# Designing a minibinder against a bacterial heptose phosphatase

The target is bacterial D-glycero-alpha-D-manno-heptose-1,7-bisphosphate 7-phosphatase, possibly just one domain of it: MRKAVFFDRDGVLNVDKGYLSRIEDFEWIDGAKEAVAWLTKEGYDVVVVTNQSGVARGYYTEEDVRRLHDWMCRQIEEDGGKVMAVYYCPYLEGAPVKAYDKKSDWRKPAPGMILQA

The starting design is a 92-residue minibinder: RHYMIAFSGKGGKQADMRLVPKVVKILDDVMEDESLSHREVAEEFARRLANDEDFRKSGKMRIYLALAEGPDDFSEENYFLINDLVEKILSQ

In silico complex, binder last:
């Protein structure tokens, strides 16, 4: 039997500060790492899914996103948790950065996103 | 039987992550009754959350539930926004 738990990042794992991109600005929500550690110990798969429209707005890059997420996952591992995967959507309809001007189904945990995990 | 449960933020508020173990345990308890349909699982889960004082005080996270008999059986009819079910129960 497989049990999977999906977490949004902003406002769930980290305090939402608007277009968070830097490790030094990342602030953990109280209880977040502990919840992931508990779920891991109890045998659940934990996945993070997040929209990162700051990429499309030109505020930061996908490399910035991946670097922050790698650091974030390492912090979780230090507390005994394990994130199986992190999925992010860098797109925004009408985006200033043309390469990221796309409509996407990543606005909520869509069935397709859940099935991909 | 398989499930996926998702937690997201609600209206600019921070999720109360300390409640996650309780919420997950409640779902697992409901899932033990294998006679329940997928909709009945979602409704009973919502009923228990609606009657849980800690969850009612918090209410700061959106909870999505997807249920399937196997990994390829997920569909929109088995995908539930639990908060809507909770609100319906509280309005009765």

The binder's first strand pairs, backbone to backbone, with the target strand carrying Ala4 and Phe6. The binder's first helix lies across the target's Phe7, Ala35, Trp38 and Leu39, and binder Tyr79 rests against the target's Pro111 and Ile114. All structures and binding outcomes here are computed predictions, not laboratory measurements.

Each round makes one substitution in the binder and compares the result with the current lead, the best design up to that point.

## The paired strand

### Round 1

Problem: Gly9, at the end of the binder's first strand, only grazes the target's Asp8 and Val12. What does Gly9Arg do to the predicted strength of the complex?

Solution: It strengthens it, and the variant becomes the current lead. Arg9 lies against the target's Gly11 and Asp16 and forms a salt bridge with Asp16, while binder Ser8 loses contact with the target's Asp8. The gain probably comes from a side chain reaching along a loop that glycine leaves uncovered.

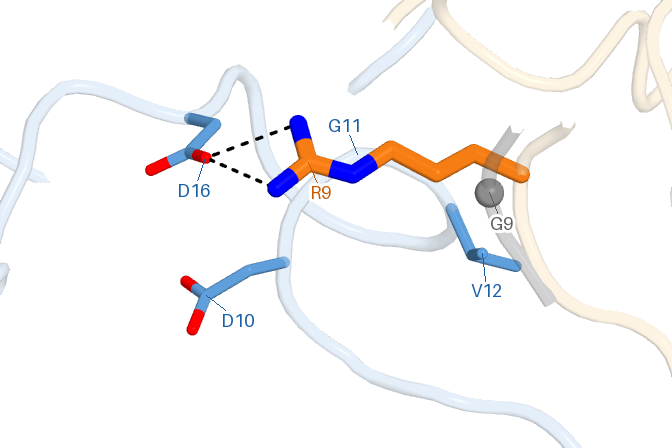
Gly9Arg near target Asp10, Gly11, Val12 and Asp16, with the old side chain gray, the new one orange and target residues blue. Only one of the repeated predictions is pictured each time, with dashes for its possible hydrogen bonds; the text goes by what most predictions agree on, which may be fewer bonds.

### Round 2

Problem: Arg9 touches the target's Gly11 and pairs with its Asp16. With Arg9Tyr, is the binder predicted to become less sticky?

Solution: Yes, less sticky, so Arg9 stays. Tyr9 touches only the target's Gly11. Giving up Asp16 with no new contact in return may explain the drop.

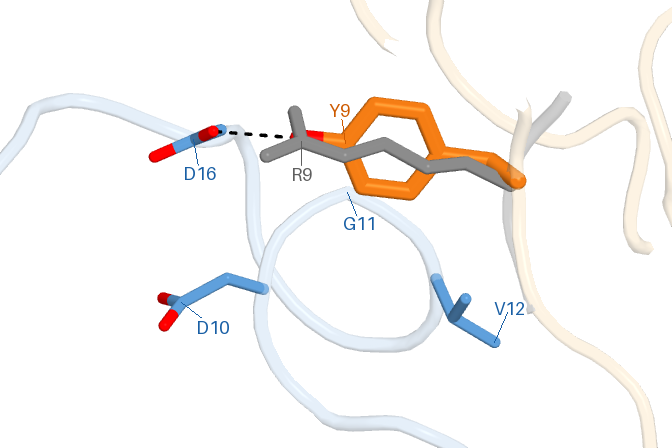
Arg9Tyr near target Gly11, Val12 and Asp16.

### Round 3

Problem: Ala6, midway along the binder strand, hardly reaches the target's Phe6. Is Ala6Met predicted to be at least as good as the current lead?

Solution: Yes, it roughly matches the lead, but Ala6 is retained. Met6 meets the target's Phe6 and Pro109, while binder Val24 slips off the target's Trp38. This added hydrophobic contact apparently brings little net benefit.

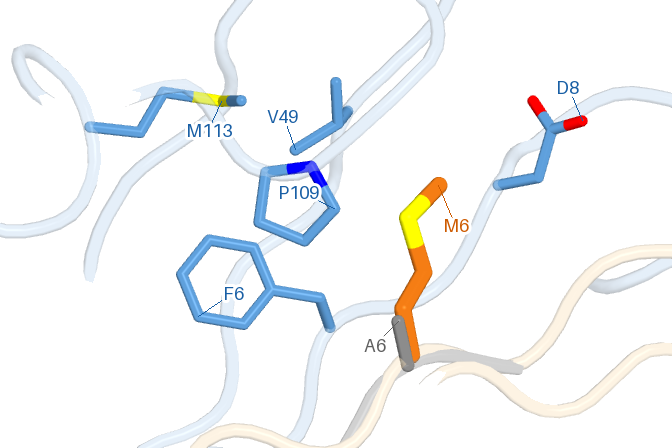
Ala6Met near target Phe6, Asp8, Val49 and Pro109.

### Round 4

Problem: Binder Met4 sits against the target's Phe6 and Ile114. After Met4Arg, does the modelled binder attach better than before?

Solution: Yes, it attaches better, and Arg4 joins the current lead. It keeps those contacts and hydrogen bonds to the backbone of the target's Ile114 and Leu115. Arginine plausibly suits this spot because its hydrocarbon stem replaces methionine while its tip donates to carbonyls near a helix end. Elsewhere, binder Arg18 gains a salt bridge with the target's Asp30, and binder Val24 leaves Trp38.

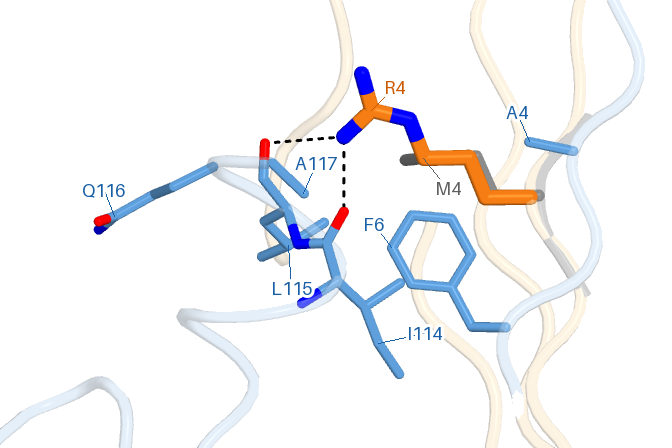
Met4Arg near target Phe6, Ile114, Leu115 and Ala117.

### Round 5

Problem: Arg9 still contacts the target's Gly11 and forms its salt bridge with Asp16. Does Arg9Ile render the binder less effective in the prediction?

Solution: No, it is about equally effective, and Arg9 remains. Ile9 rests on the target's Gly11 and Val12, and binder Arg4 adds a hydrogen bond to the target's Ala117 backbone. The salt bridge thus looks dispensable, perhaps because hydrophobic contact with Val12 can stand in for it.

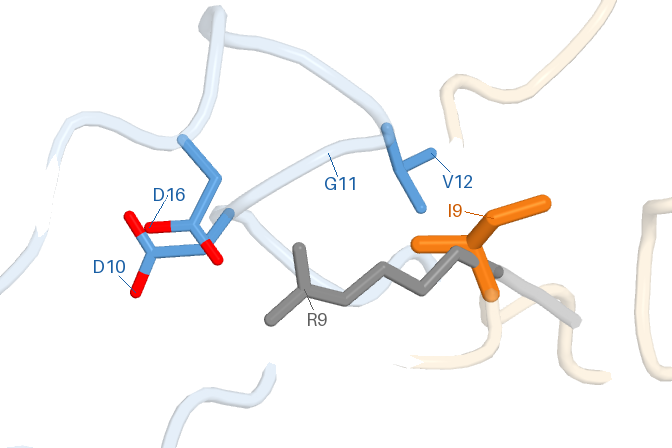
Arg9Ile near target Gly11, Val12 and Asp16.

### Round 6

Problem: In the current lead, Ala6 touches the target's Ile114. Would Ala6Tyr tighten or loosen the predicted grip?

Solution: It tightens it, and Tyr6 is carried forward. Tyr6 nestles among the target's Phe6, Phe7, Asp8, Val49, Lys108 and Ile114 and hydrogen bonds to Lys108. A ring with a polar tip seems to fit this partly oily, partly charged pocket better than alanine or methionine. Binder Arg4 also reaches the target's Ala117 backbone, and contacts around the target's Met1 and Arg2 rearrange.

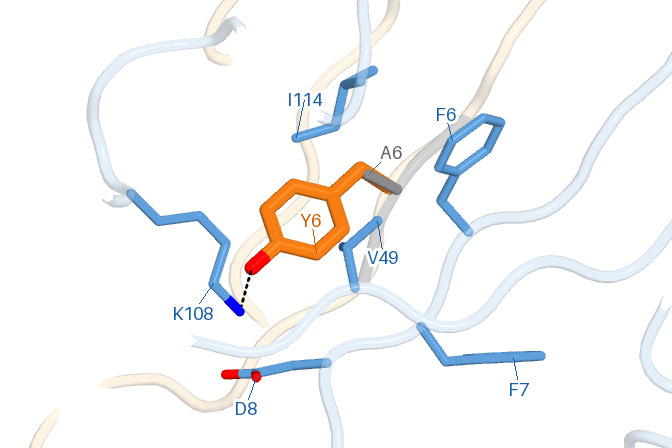
Ala6Tyr among target Phe6, Phe7, Asp8, Val49, Lys108 and Ile114.

### Round 7

Problem: Arg9 continues to lie along the target's Gly11 and Asp16. What does Arg9Trp do to the computed strength of the complex?

Solution: Nothing notable, so the lead keeps Arg9. Trp9 covers the same target residues without a salt bridge, and binder Val24 loses the target's Leu39. Arginine, isoleucine and tryptophan all reach beyond Gly11, whereas tyrosine does not, which suggests that coverage of this loop matters more than charge.

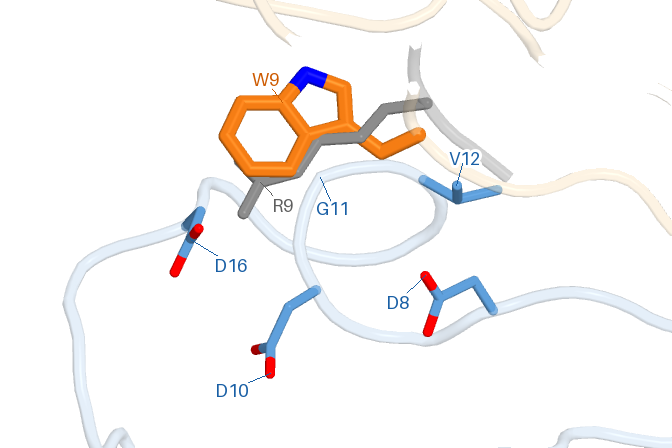
Arg9Trp near target Asp8, Gly11, Val12 and Asp16.

## The loop and the helix face

### Round 8

Problem: Lys13, in the binder loop after the strand, merely brushes the target's Gly11. Is Lys13His expected to make the binder less sticky?

Solution: No, it is about equally sticky, and Lys13 stays. His13 is just as marginal, so this side chain probably contributes little to the interface.

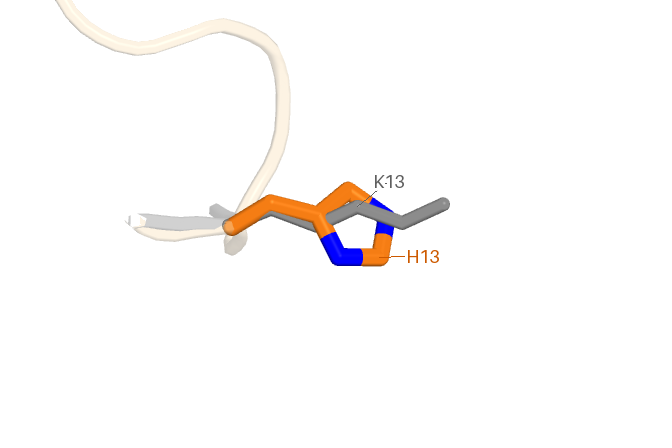
Lys13His, with no target residue close enough to draw.

### Round 9

Problem: Met17, early in the binder's first helix, contacts the target's Phe7, Val12, Gly31 and Ala32. Does Met17Pro clear the bar set by the current lead in the prediction?

Solution: Yes, it about matches it, though Met17 is kept. Pro17 trades the target's Phe7 and Val12 for Ile29 while holding Gly31 and Ala32, and binder Arg18 now also touches Gly31. Proline is often tolerated at the start of a helix, and the new contacts may offset the lost ones.

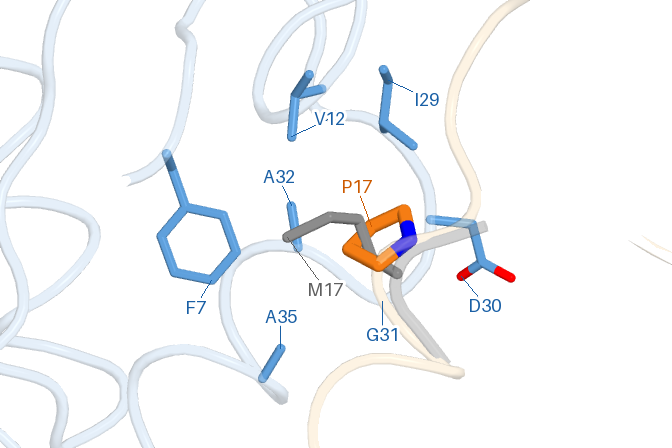
Met17Pro near target Phe7, Val12, Ile29, Gly31 and Ala32.

### Round 10

Problem: Pro21, in the same binder helix, leans on the target's Trp38. After Pro21Phe, is the binder predicted to attach better?

Solution: No, it attaches about as before, and Pro21 stays. Phe21 also touches only Trp38, so the larger ring seems to find nothing further to hold.

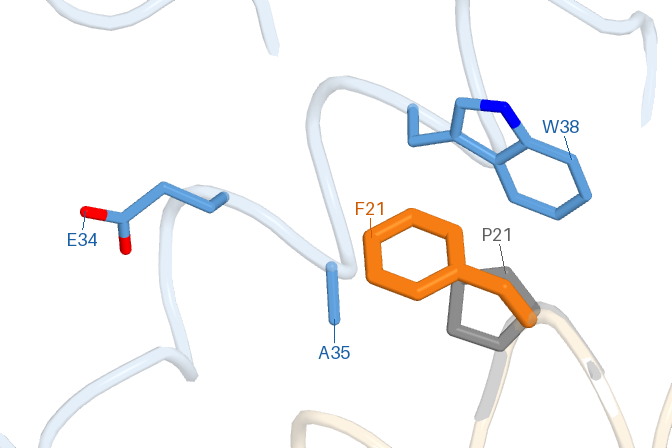
Pro21Phe near target Glu34, Ala35 and Trp38.

## The middle of the strand

### Round 11

Problem: Binder Tyr6 fills the pocket beside the target's Phe6 and hydrogen bonds to Lys108. Does Tyr6Trp render the modelled binder less effective?

Solution: Yes, less effective, and Tyr6 is retained. Trp6 keeps most of the pocket contacts but loses the target's Phe7 and hydrogen bonds to Asp8 instead of Lys108. Binder His2 also shifts its backbone partner from the target's Met1 to Arg2. The pocket probably prefers tyrosine's shape and hydroxyl to extra bulk.

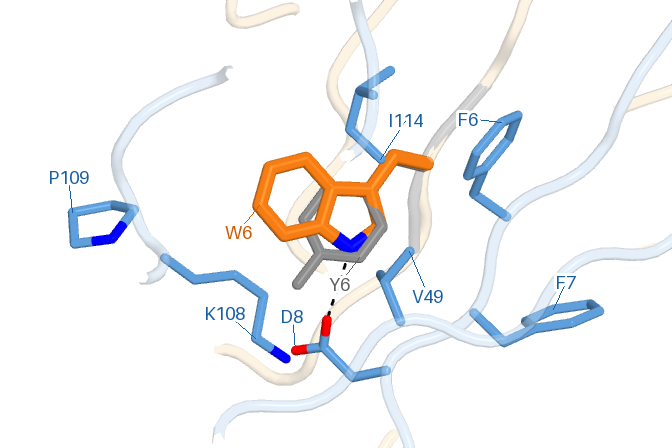
Tyr6Trp among target Phe6, Phe7, Asp8, Val49, Lys108 and Ile114.

### Round 12

Problem: Binder Phe7 lies on the target's Val5 and Phe7, and its backbone bonds to the target's Phe6 and Asp8. Would Phe7Ser tighten or loosen the predicted grip?

Solution: It loosens it, so the lead keeps Phe7. Ser7 preserves the backbone bonds and still touches the target's Phe7, but loses Val5. Binder Met17 and Val20 pick up the target's Ala35, yet this apparently cannot replace a large hydrophobic ring over the target strand.

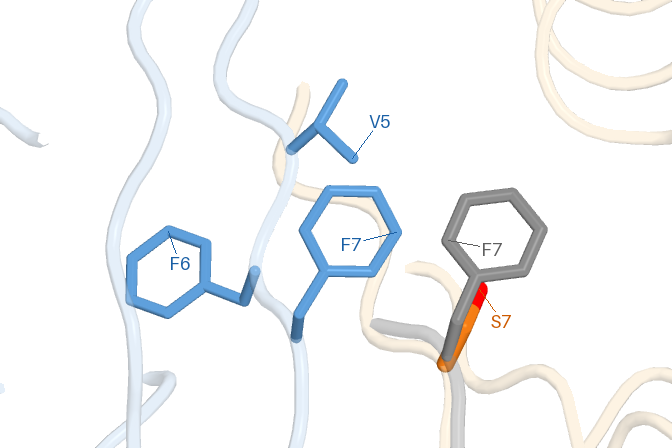
Phe7Ser near target Val5, Phe6 and Phe7.

## Around the start of the helix

### Round 13

Problem: Ala15, in the binder loop, touches the target's Val12 and makes a backbone hydrogen bond with Gly11. What does Ala15Asp do to the predicted strength of the complex?

Solution: Nothing notable, and Ala15 stays. Asp15 has no consistent contact with the target. However, binder Tyr6, Ser8 and Arg9 gain hydrogen bonds to the target's Asp8, although Ser8 no longer packs against it. These bonds may compensate for the released loop.

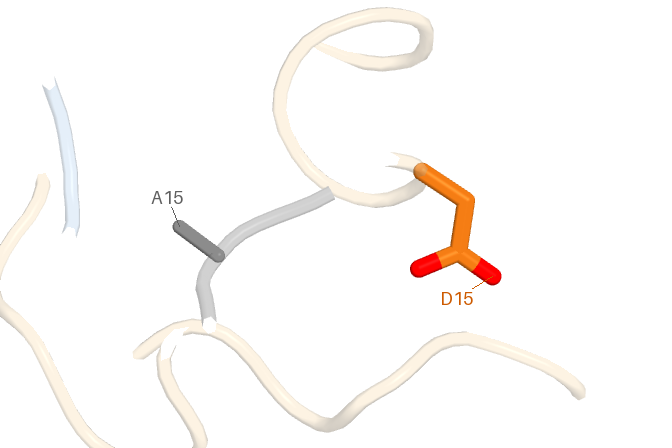
Ala15Asp, with the old binder laid onto the new pose and no target residue close enough to draw.

### Round 14

Problem: Val20, on the binder helix, presses against the target's Phe7. With Val20Thr, is the binder predicted to become less sticky?

Solution: Yes, less sticky, so Val20 remains. Thr20 still touches the target's Phe7, and binder His2 loses its hydrogen bond to the target's Met1 backbone. The local contacts do not explain the drop, but threonine swaps a methyl for a hydroxyl, which may be costly to bury in hydrophobic surroundings.

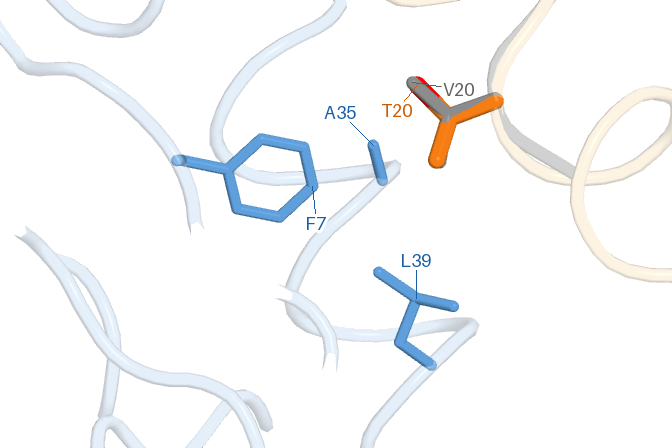
Val20Thr near target Phe7, Ala35 and Leu39.

## The rim of the interface

### Round 15

Problem: Arg1, at the binder's N terminus, only skims the target's Arg2. Is Arg1Tyr predicted to be at least as good as the current lead?

Solution: Yes, it roughly matches it, and Arg1 is kept. Tyr1 likewise makes only glancing contact with Arg2. Removing a positive charge near another seems to matter little at such a loose edge.

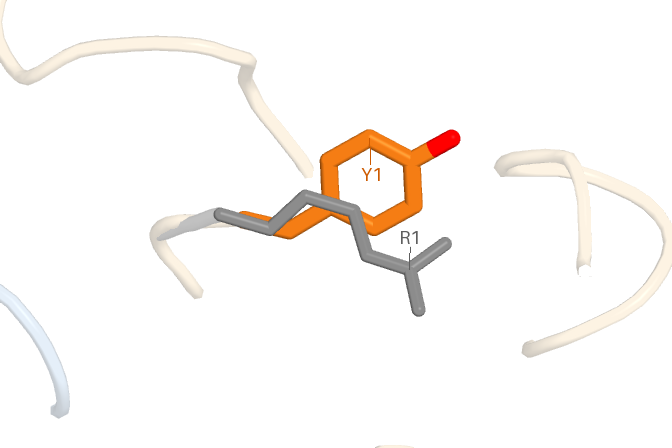
Arg1Tyr, with no target residue close enough to draw.

### Round 16

Problem: Phe74, in a binder loop, scarcely touches the target's Leu115. After Phe74Tyr, does the modelled binder attach better?

Solution: No, about as before, so Phe74 stays. Tyr74 just brushes the target's Arg2 and Leu115, and its hydroxyl appears to find no firm partner there.

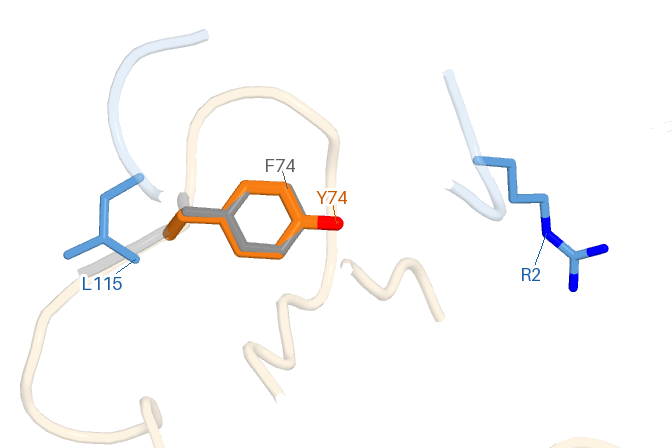
Phe74Tyr near target Arg2 and Leu115.

### Round 17

Problem: Binder Pro21 still rests on the target's Trp38. Does Pro21Ala render the binder less effective in the prediction?

Solution: No, it is about equally effective, and Pro21 is retained. Ala21 keeps the contact with Trp38. Since proline, phenylalanine and alanine fare alike, side-chain size seems unimportant here.

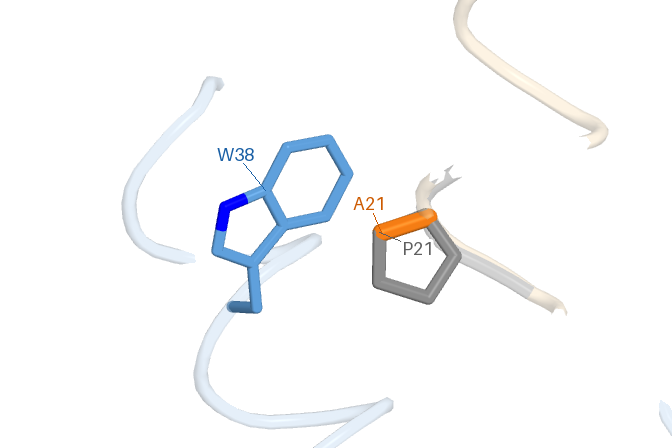
Pro21Ala beside target Trp38.

## What the target wants from a binder

The best design overall carries Met4Arg, Ala6Tyr and Gly9Arg: RHYRIYFSRKGGKQADMRLVPKVVKILDDVMEDESLSHREVAEEFARRLANDEDFRKSGKMRIYLALAEGPDDFSEENYFLINDLVEKILSQ

It is predicted to bind far better than the starting design, and its interface is modelled with confidence.

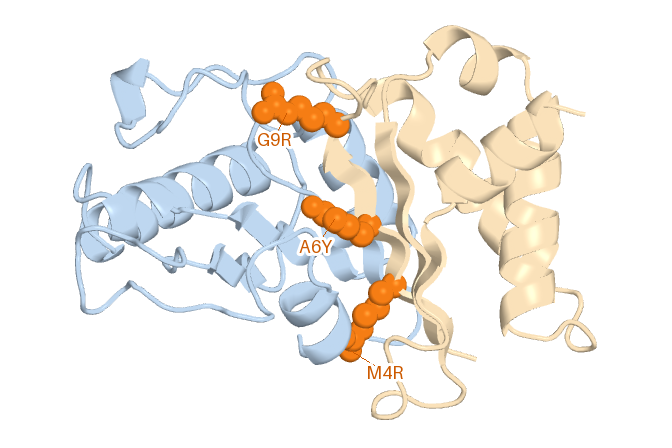
The whole final complex, with the target pale blue, the binder pale orange and side chains that differ from the start shown as orange spheres.

The predictions favor a binder strand that pairs with the target's own and carries well-matched side chains. At binder position 4, they favor arginine, which covers the target's Phe6 and Ile114 while bonding to the backbone of Ile114, Leu115 and Ala117. At position 6, they favor tyrosine, which fills the pocket and reaches the target's Lys108. Position 7 does better with a large hydrophobic ring over the target's Val5 and Phe7. Position 9 seems to need a side chain reaching past the target's Gly11 to Asp16 or Val12, with arginine, isoleucine and tryptophan all serving.

On the binder helix, the predictions favor nonpolar valine at position 20, against the target's Phe7. Binder Val24, Lys25, Asp28 and Tyr79 also contact the target but are never varied, so their importance is untested. Positions 1, 13, 15, 17, 21 and 74 tolerate the substitutions tried, with no predicted gain.

The changes to avoid, judging by the predictions, are tryptophan at position 6, tyrosine at position 9, and the polar replacements serine at position 7 and threonine at position 20.